# Fitting a helical minibinder to a Prauserella repeat protein

The binder covered a patch of its target where a helix ends, a short loop presents a phenylalanine, and another helix begins. That next helix offers small, mostly nonpolar side chains, with an arginine near its start and an aspartate farther along. The target was a putative repeat protein of the TIGR04042 family from Prauserella, possibly just one domain of it, and the binder was an 82-residue minibinder with three helices.

Target sequence: MPEVYFHVRWPDGVSRRFYSPSTVIEEHLRTGGRYRIGDFLERTRAALVVASERVAAVHGFPCGRAAATVVALDDLATDLPADAAVLVERFDR

Starting binder: MNFYERSLERFEGMSERELEEEMRRMERYFERELREIFEMFRDDDDDDDRSDRLYRRAYRPFMRTYLTVRRAYLEVMRRKRR

Backbone model:
């Protein structure tokens, strides 16, 4: 199952790399897309749930790293104002 | 039906040999994923407390899920070996 990393420029200007266990994330986020933080988190969580379900079908229980990505994103978003936006820069494998 | 019960149901449909093989496969996957989670959070700069907190938030539910699957495995194996 092809895993993928997505690179996102955070409002502080820092680009961060995040893990997805499948390419489903590319159906939810567009390269070059700018998203308000709430919309970004909603899209990302939805994609990671689907990805984790595919992993569970193969391995018998959910993807640990998908959950870890959600934990990391939630932490980084904690102090952002509601109108903050992120930029999806690229995907790589 | 909760995750334990779903696991029981899935395992009950396997032979003892199939179930042993499946548990070994799941254990290898669990061990690999746990190492990967550790690595995701190991590389924070000087903020070890934040790193530890994030690691625990990720690994605890993952560990709990694995232990639930293992409990289901042991119960089904107990039933099959009677």
């Amino acid at each position: 199952m092809p895993e993928v990393y997505f690179h996102v420029r955070w409002p502080d200007g820092v680009s961060r790399r995040f893990y997805s266990p499948s390419t489903v994330i590319e159906e939810h986020l567009r390269t070059g897309g700018r998203y308000r933080i709430g919309d970004f988190l909603e899209r990302t969580r939805a994609a990671l749930v689907v990805a984790s379900e595919r992993v569970a079908a193969v391995h018998g229980f959910p993807c640990g790293r998908a959950a870890a990505t959600v934990v990391a994103l939630d932490d980084l978003a904690t102090d952002l104002p509601a109108d903050a936006a992120v930029l999806v820069e690229r995907f790589d494998r | 039906m909760n995750f334990y019960e779903r696991s029981l149901e899935r395992f009950e449909g396997m032979s003892e040999r199939e179930l042993e093989e499946e548990m070994r496969r799941m254990e290898r996957y669990f061990e690999r994923e746990l190492r990967e989670i550790f690595e995701m959070f190991r590389d924070d700069d000087d903020d070890d407390d934040r790193s530890d907190r994030l690691y625990r938030r990720a690994y605890r539910p993952f560990m709990r899920t694995y232990l639930t699957v293992r409990r289901a495995y042991l119960e089904v194996m107990r039933r099959k070996r009677r």

Every structure, and every verdict on whether binding rose, fell or held, came from computation rather than measurement.

At the start, the binder's F3, M26, Y29, F30, F62, Y66 and V69 surrounded target F61. Binder E33 and E36 formed salt bridges with target R65, and binder R50 formed one with target D75. Each round mutated the running best, initially this design. Mutations always refer to the binder.

## The F61 loop and neighboring R65

In round 1, T65H made a predicted equivalent binder relative to the running best. The threonine, on binder helix 3, had rested against target P62, and the larger histidine reached target F61 as well. The extra contact brought no clear benefit, and the starting design stayed.

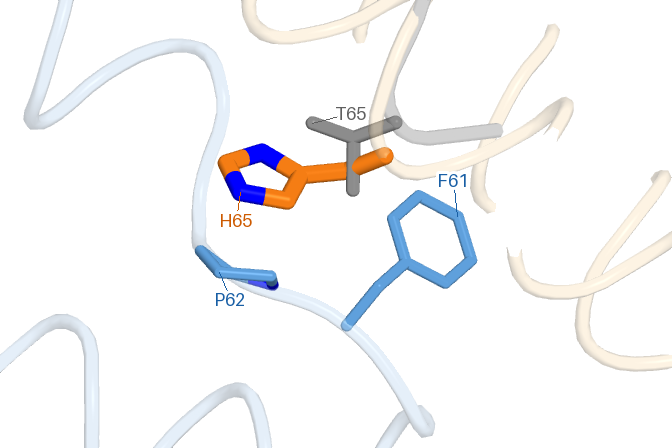
T65H beside target F61 and P62, with the old side chain in gray, the new one in orange and target residues in blue. The close-ups each come from a single predicted structure, whose polar contacts are dashed; only those that persist from model to model count as bonds in the text.

Round 2 tested R32G, a probable wash for binding. The arginine on helix 2 had placed a positive charge near target R65, while glycine made no lasting contact. Either the repulsion was mild or its relief was offset by glycine's poor fit in a helix. The mutation was not kept.

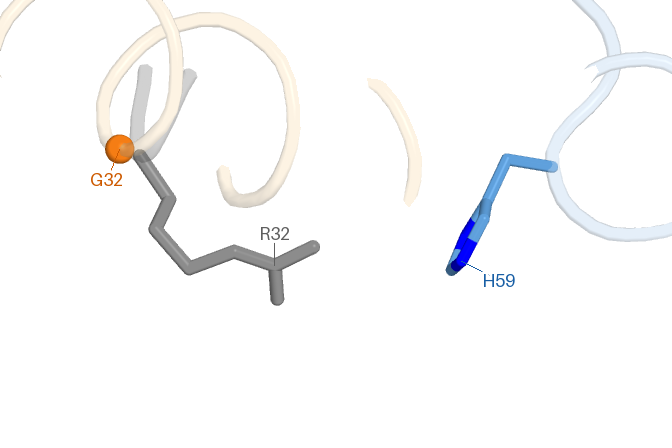
R32G, shown with target H59.

In round 3's F3Y+Y29W+F30H+E36T variant, the modelled interaction was weakened. Binder Y3 gained a hydrogen bond to target E53, and W29 reached target V55. However, H30 put a more polar ring against target F61, and T36 could not keep the glutamate's salt bridge to target R65. Those costs may have outweighed the new contacts, and the set was dropped.

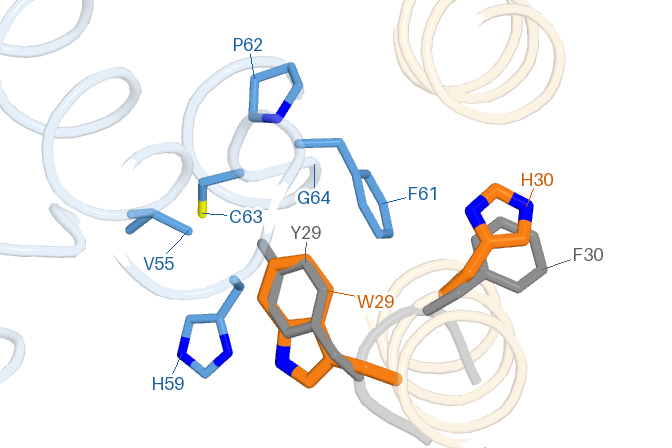
Y29W and F30H near target V55, H59 and F61.

Round 4's Y29F+D48S+P61I+T65H was predicted to enhance affinity and became the running best. Binder F29 kept the tyrosine's contacts with target H59 and F61 and added V55. On helix 3, I61 grazed target A67 and V71, H65 lay against target P62, and S48, like the aspartate before it, made no sustained contact. Replacing a proline may have steadied that helix, but no mutation could be credited individually, and T65H alone had been neutral.

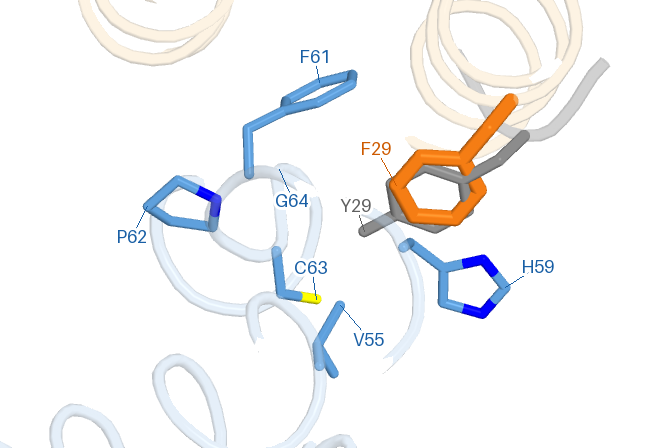
Y29F with target V55, H59 and F61.

## The helix bearing V71 and D75

Relative to the new running best, round 5's F29L+E33H+L54Q+I61V made a much poorer predicted binder. Binder L29 lost target V55, and V61 only brushed target A67. H33 traded the salt bridge with target R65 for a hydrogen bond to the target's G64 backbone. Binder Q54 hydrogen-bonded to target D75 but gave up the leucine's contact with V71. The new polar bonds may have been poor substitutes for a charge pair and nonpolar packing. Nothing was kept.

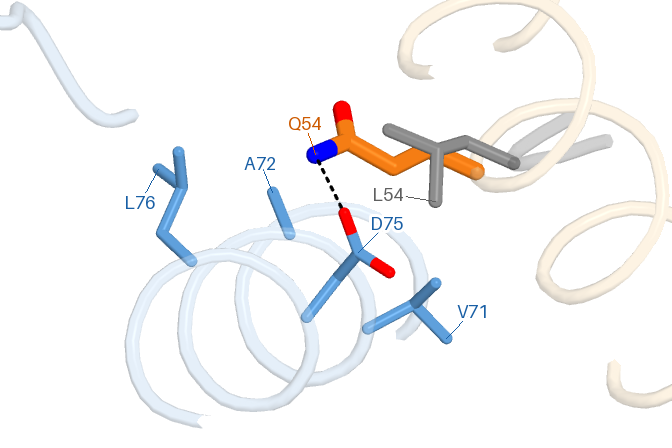
L54Q among target V71, A72, D75 and L76.

Round 6 brought R10L+F30Y+F41L+R57F, a probable severe impairment. Beforehand, binder R10 had skimmed target G60, while F30, F41 and R57 had lain against target F61, A68 and V71, respectively. The variant could not be placed reliably on the target, so no new contacts could explain the result, and it was discarded.

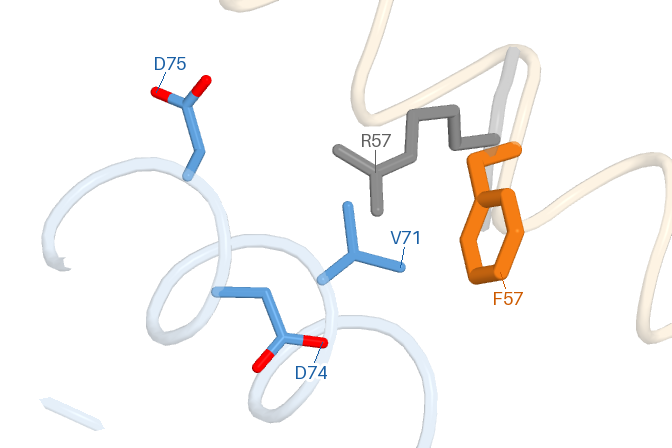
R57F, with the variant laid onto the earlier design's pose, near target V71, D74 and D75.

In round 7's R50Y+R57W+I61R+Y66V variant, the computed interaction was greatly weakened. Binder Y50 touched target D75 and L76, but replaced the salt bridge to D75 with a hydrogen bond. Binder W57 still met target V71, R61 leaned on target A67, and the smaller V66 still reached target F61. Lost charge pairing and thinner cover over that ring were plausible causes, and the running best stood.

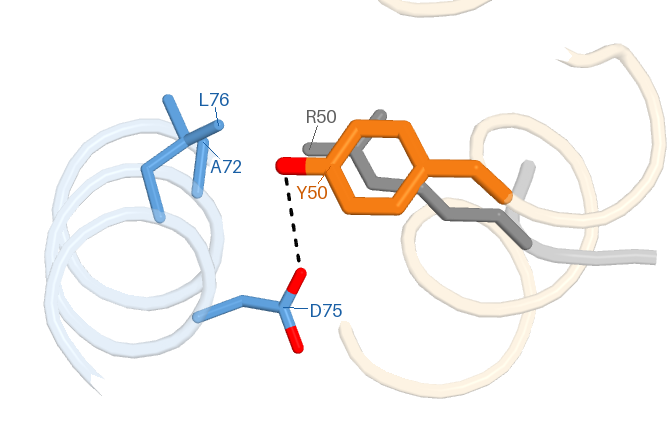
R50Y beside target A72, D75 and L76.

## From H59 through the loop to R65

Round 8's F29L, this time alone, was a predicted affinity-enhancing change and was carried forward. The phenylalanine had touched target V55, H59 and F61, whereas leucine touched only H59. Meanwhile binder E33 settled against target G64 and regained a hydrogen bond to the target's R65 backbone, lost in round 4. The smaller side chain may have let helix 2 seat better. This also suggested that round 5's decline came from the accompanying mutations.

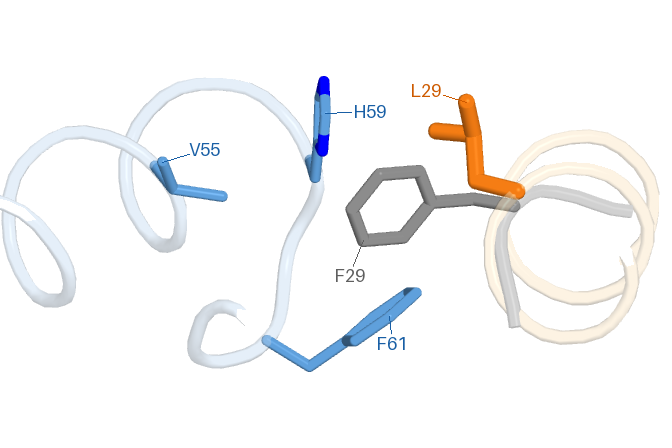
F29L with target V55, H59 and F61.

Relative to this running best, round 9's M26A+E36G+M40F+F62H made a far poorer binder in the prediction. Binder A26 no longer reached target G60 and F61, and G36 lost the salt bridge to target R65. Binder F40 kept target A68 and exchanged R65 for T69 and A72, while H62 lost target C63. With both the loop and the arginine less well held, the blame could not be apportioned, and the set was dropped.

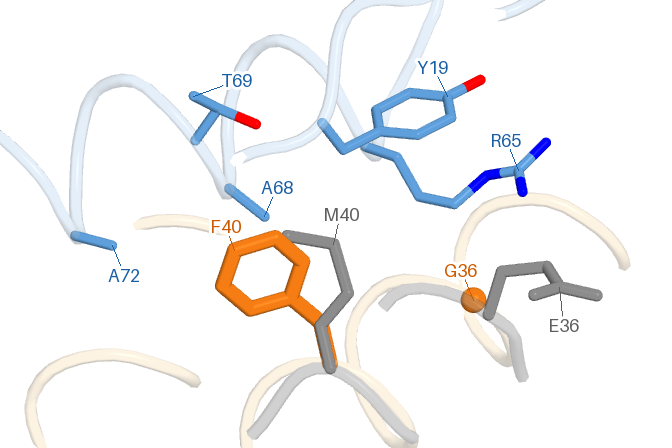
M40F and E36G near target R65, A68, T69 and A72.

Round 10 tried E33N+I37S+R57V+A58I, a probable large setback. Binder N33 kept target G64 but lost both the salt bridge and the backbone hydrogen bond to target R65. Binder S37 only grazed the target, where isoleucine had covered G64 and R65. On helix 3, V57 retained target V71 and I58 shifted from target A68 to A67. The loosened hold on R65 was a likely contributor, and nothing was retained.

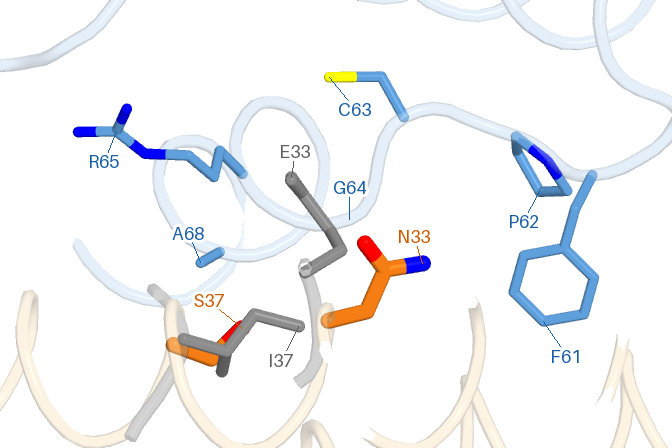
E33N and I37S near target G64, R65 and A68.

In round 11's F3Y+E33D+F41M+F62Q variant, the predicted interaction was weakened. Binder D33 kept its negative charge but lost the salt bridge to target R65, presumably because aspartate is shorter. Binder Y3 and Q62 hydrogen-bonded to the target backbone at G60 and P62, respectively, but both left target F61. Binder M41 still met target A68. Backbone bonds apparently did not repay the losses, and the variant was set aside.

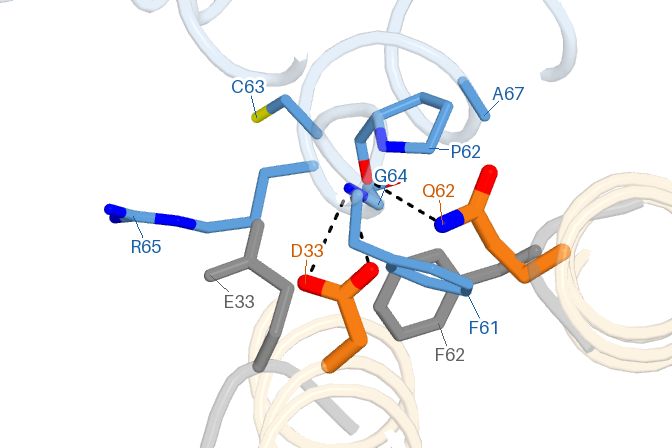
F62Q and E33D along target F61, P62, G64 and R65.

Round 12's M26Q was predicted to reduce affinity sharply and was not kept. Methionine had nestled against target G60 and F61. Glutamine still touched F61 and hydrogen-bonded to the G60 backbone, while binder L29 lost target H59. Since this mutation came alone, it pointed to a need for a nonpolar side chain here, probably because an amide is costly to strip of water beside an aromatic ring.

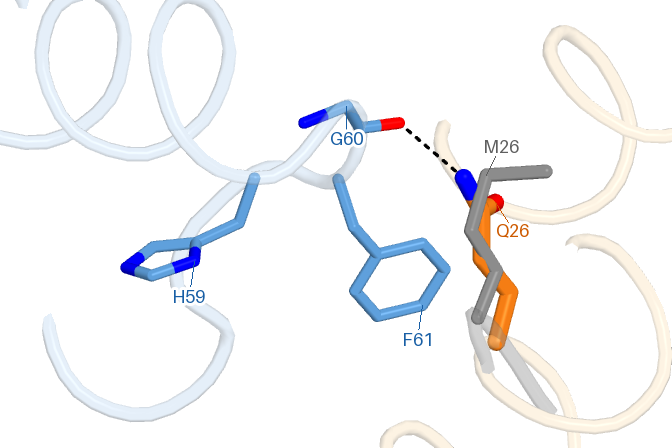
M26Q beside target H59, G60 and F61.

## The surface around A68 and the loop's edge

Relative to the running best, round 13's F30M+M40F+R50H+A58F made a much poorer modelled binder and was discarded. Binder M30 stayed on target F61, but F40 lost hold of the target, and H50 reduced the salt bridge with target D75 to a hydrogen bond. Binder F58 spread over target G64, A67 and A68. A ring where alanine had fitted may have pushed the helices apart, though its effect was not isolated.

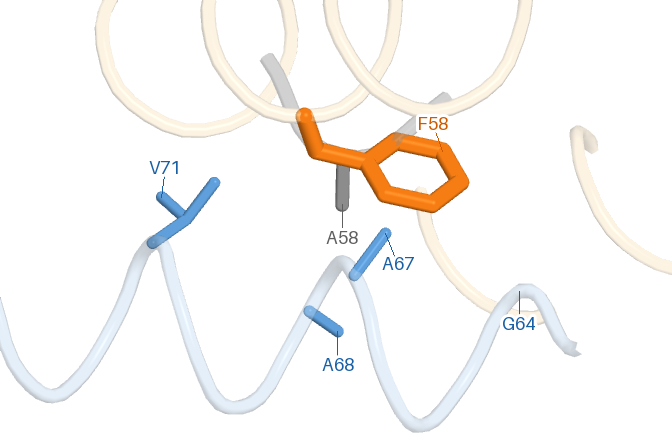
A58F against target G64, A67, A68 and V71.

Round 14 tested M40K, a probable impairment that was not adopted. Methionine had lain across target R65 and A68, whereas lysine found no stable contact, and binder E33 lost its salt bridge to R65. The lysine likely gave up useful nonpolar packing while bringing an unwelcome positive charge near the arginine.

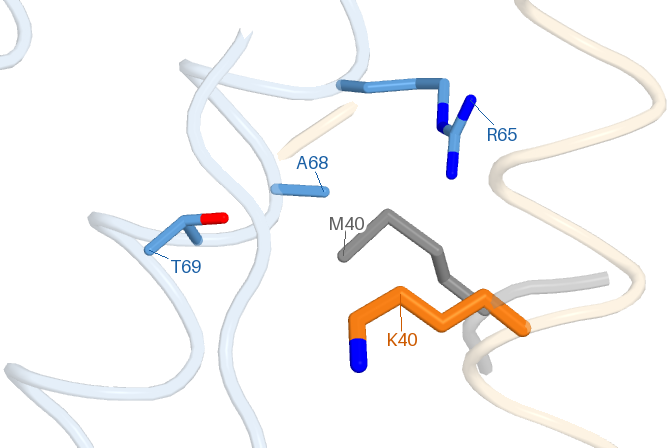
M40K near target R65, A68 and T69.

In round 15's L29I+I37K+R57L+H65W variant, the computed interaction was severely weakened. The original residues had touched target H59, G64 and R65, V71, and P62, in that order. No trustworthy arrangement of the new complex emerged, so repulsion between binder K37 and target R65 remained only a guess. The running best stayed.

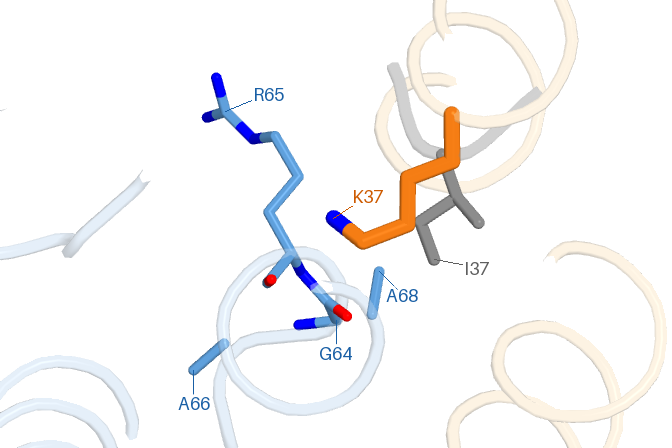
I37K, with the variant laid onto the earlier design's pose, near target G64, R65 and A68.

Round 16's V69A was predicted to be affinity-neutral and was not carried forward. Valine had rested on target F61, while alanine only skimmed G60 and F61. This position at the edge of the binder's hydrophobic cluster seemed to contribute little.

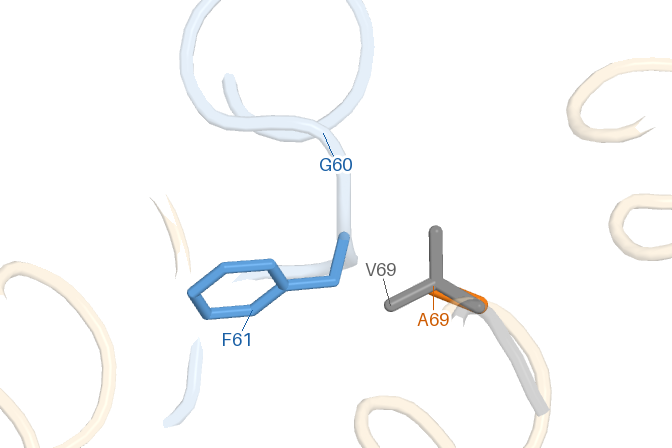
V69A beside target G60 and F61.

## The whole interface

The best design overall came from round 8 and differed from the start by Y29L+D48S+P61I+T65H. It was predicted to bind far better than the start, and its modelled interface was confident.

Final binder: MNFYERSLERFEGMSERELEEEMRRMERLFERELREIFEMFRDDDDDSDRSDRLYRRAYRIFMRHYLTVRRAYLEVMRRKRR

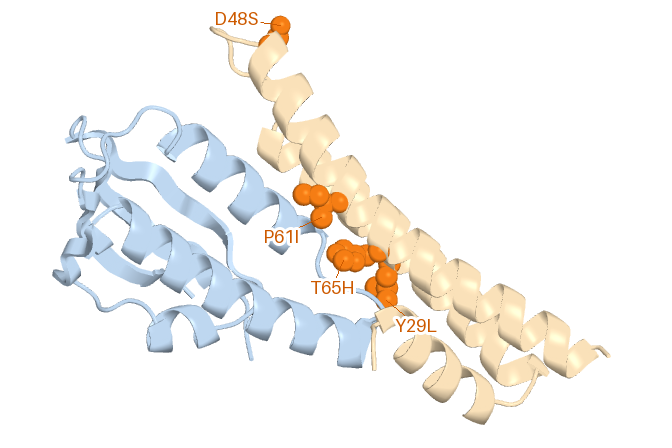
The final complex, with the target in pale blue, the binder in pale orange and the side chains that differ from the start as orange spheres.

The predictions favored a nonpolar enclosure for target F61, built from binder F3, M26, F30, F62 and Y66. Methionine at binder position 26 had the most direct support, while position 69 tolerated alanine. Beside target H59, leucine was preferred to phenylalanine at binder position 29.

Around target R65, they favored glutamates at binder positions 33 and 36, backed by nonpolar I37 and M40. Along the rest of that target helix, the favored design placed small A58 and aromatic F41 against target A68, I61 against target A67, L54 and R57 against target V71, and R50 and R53 in salt bridges with target D75. Apart from M40, these preferences rested on grouped mutations or modelled contacts alone and were less certain.

The predictions argued against glutamine at binder position 26 and lysine at 40 and, more tentatively, against bulk at 58 or trading salt bridges and nonpolar packing for new hydrogen bonds.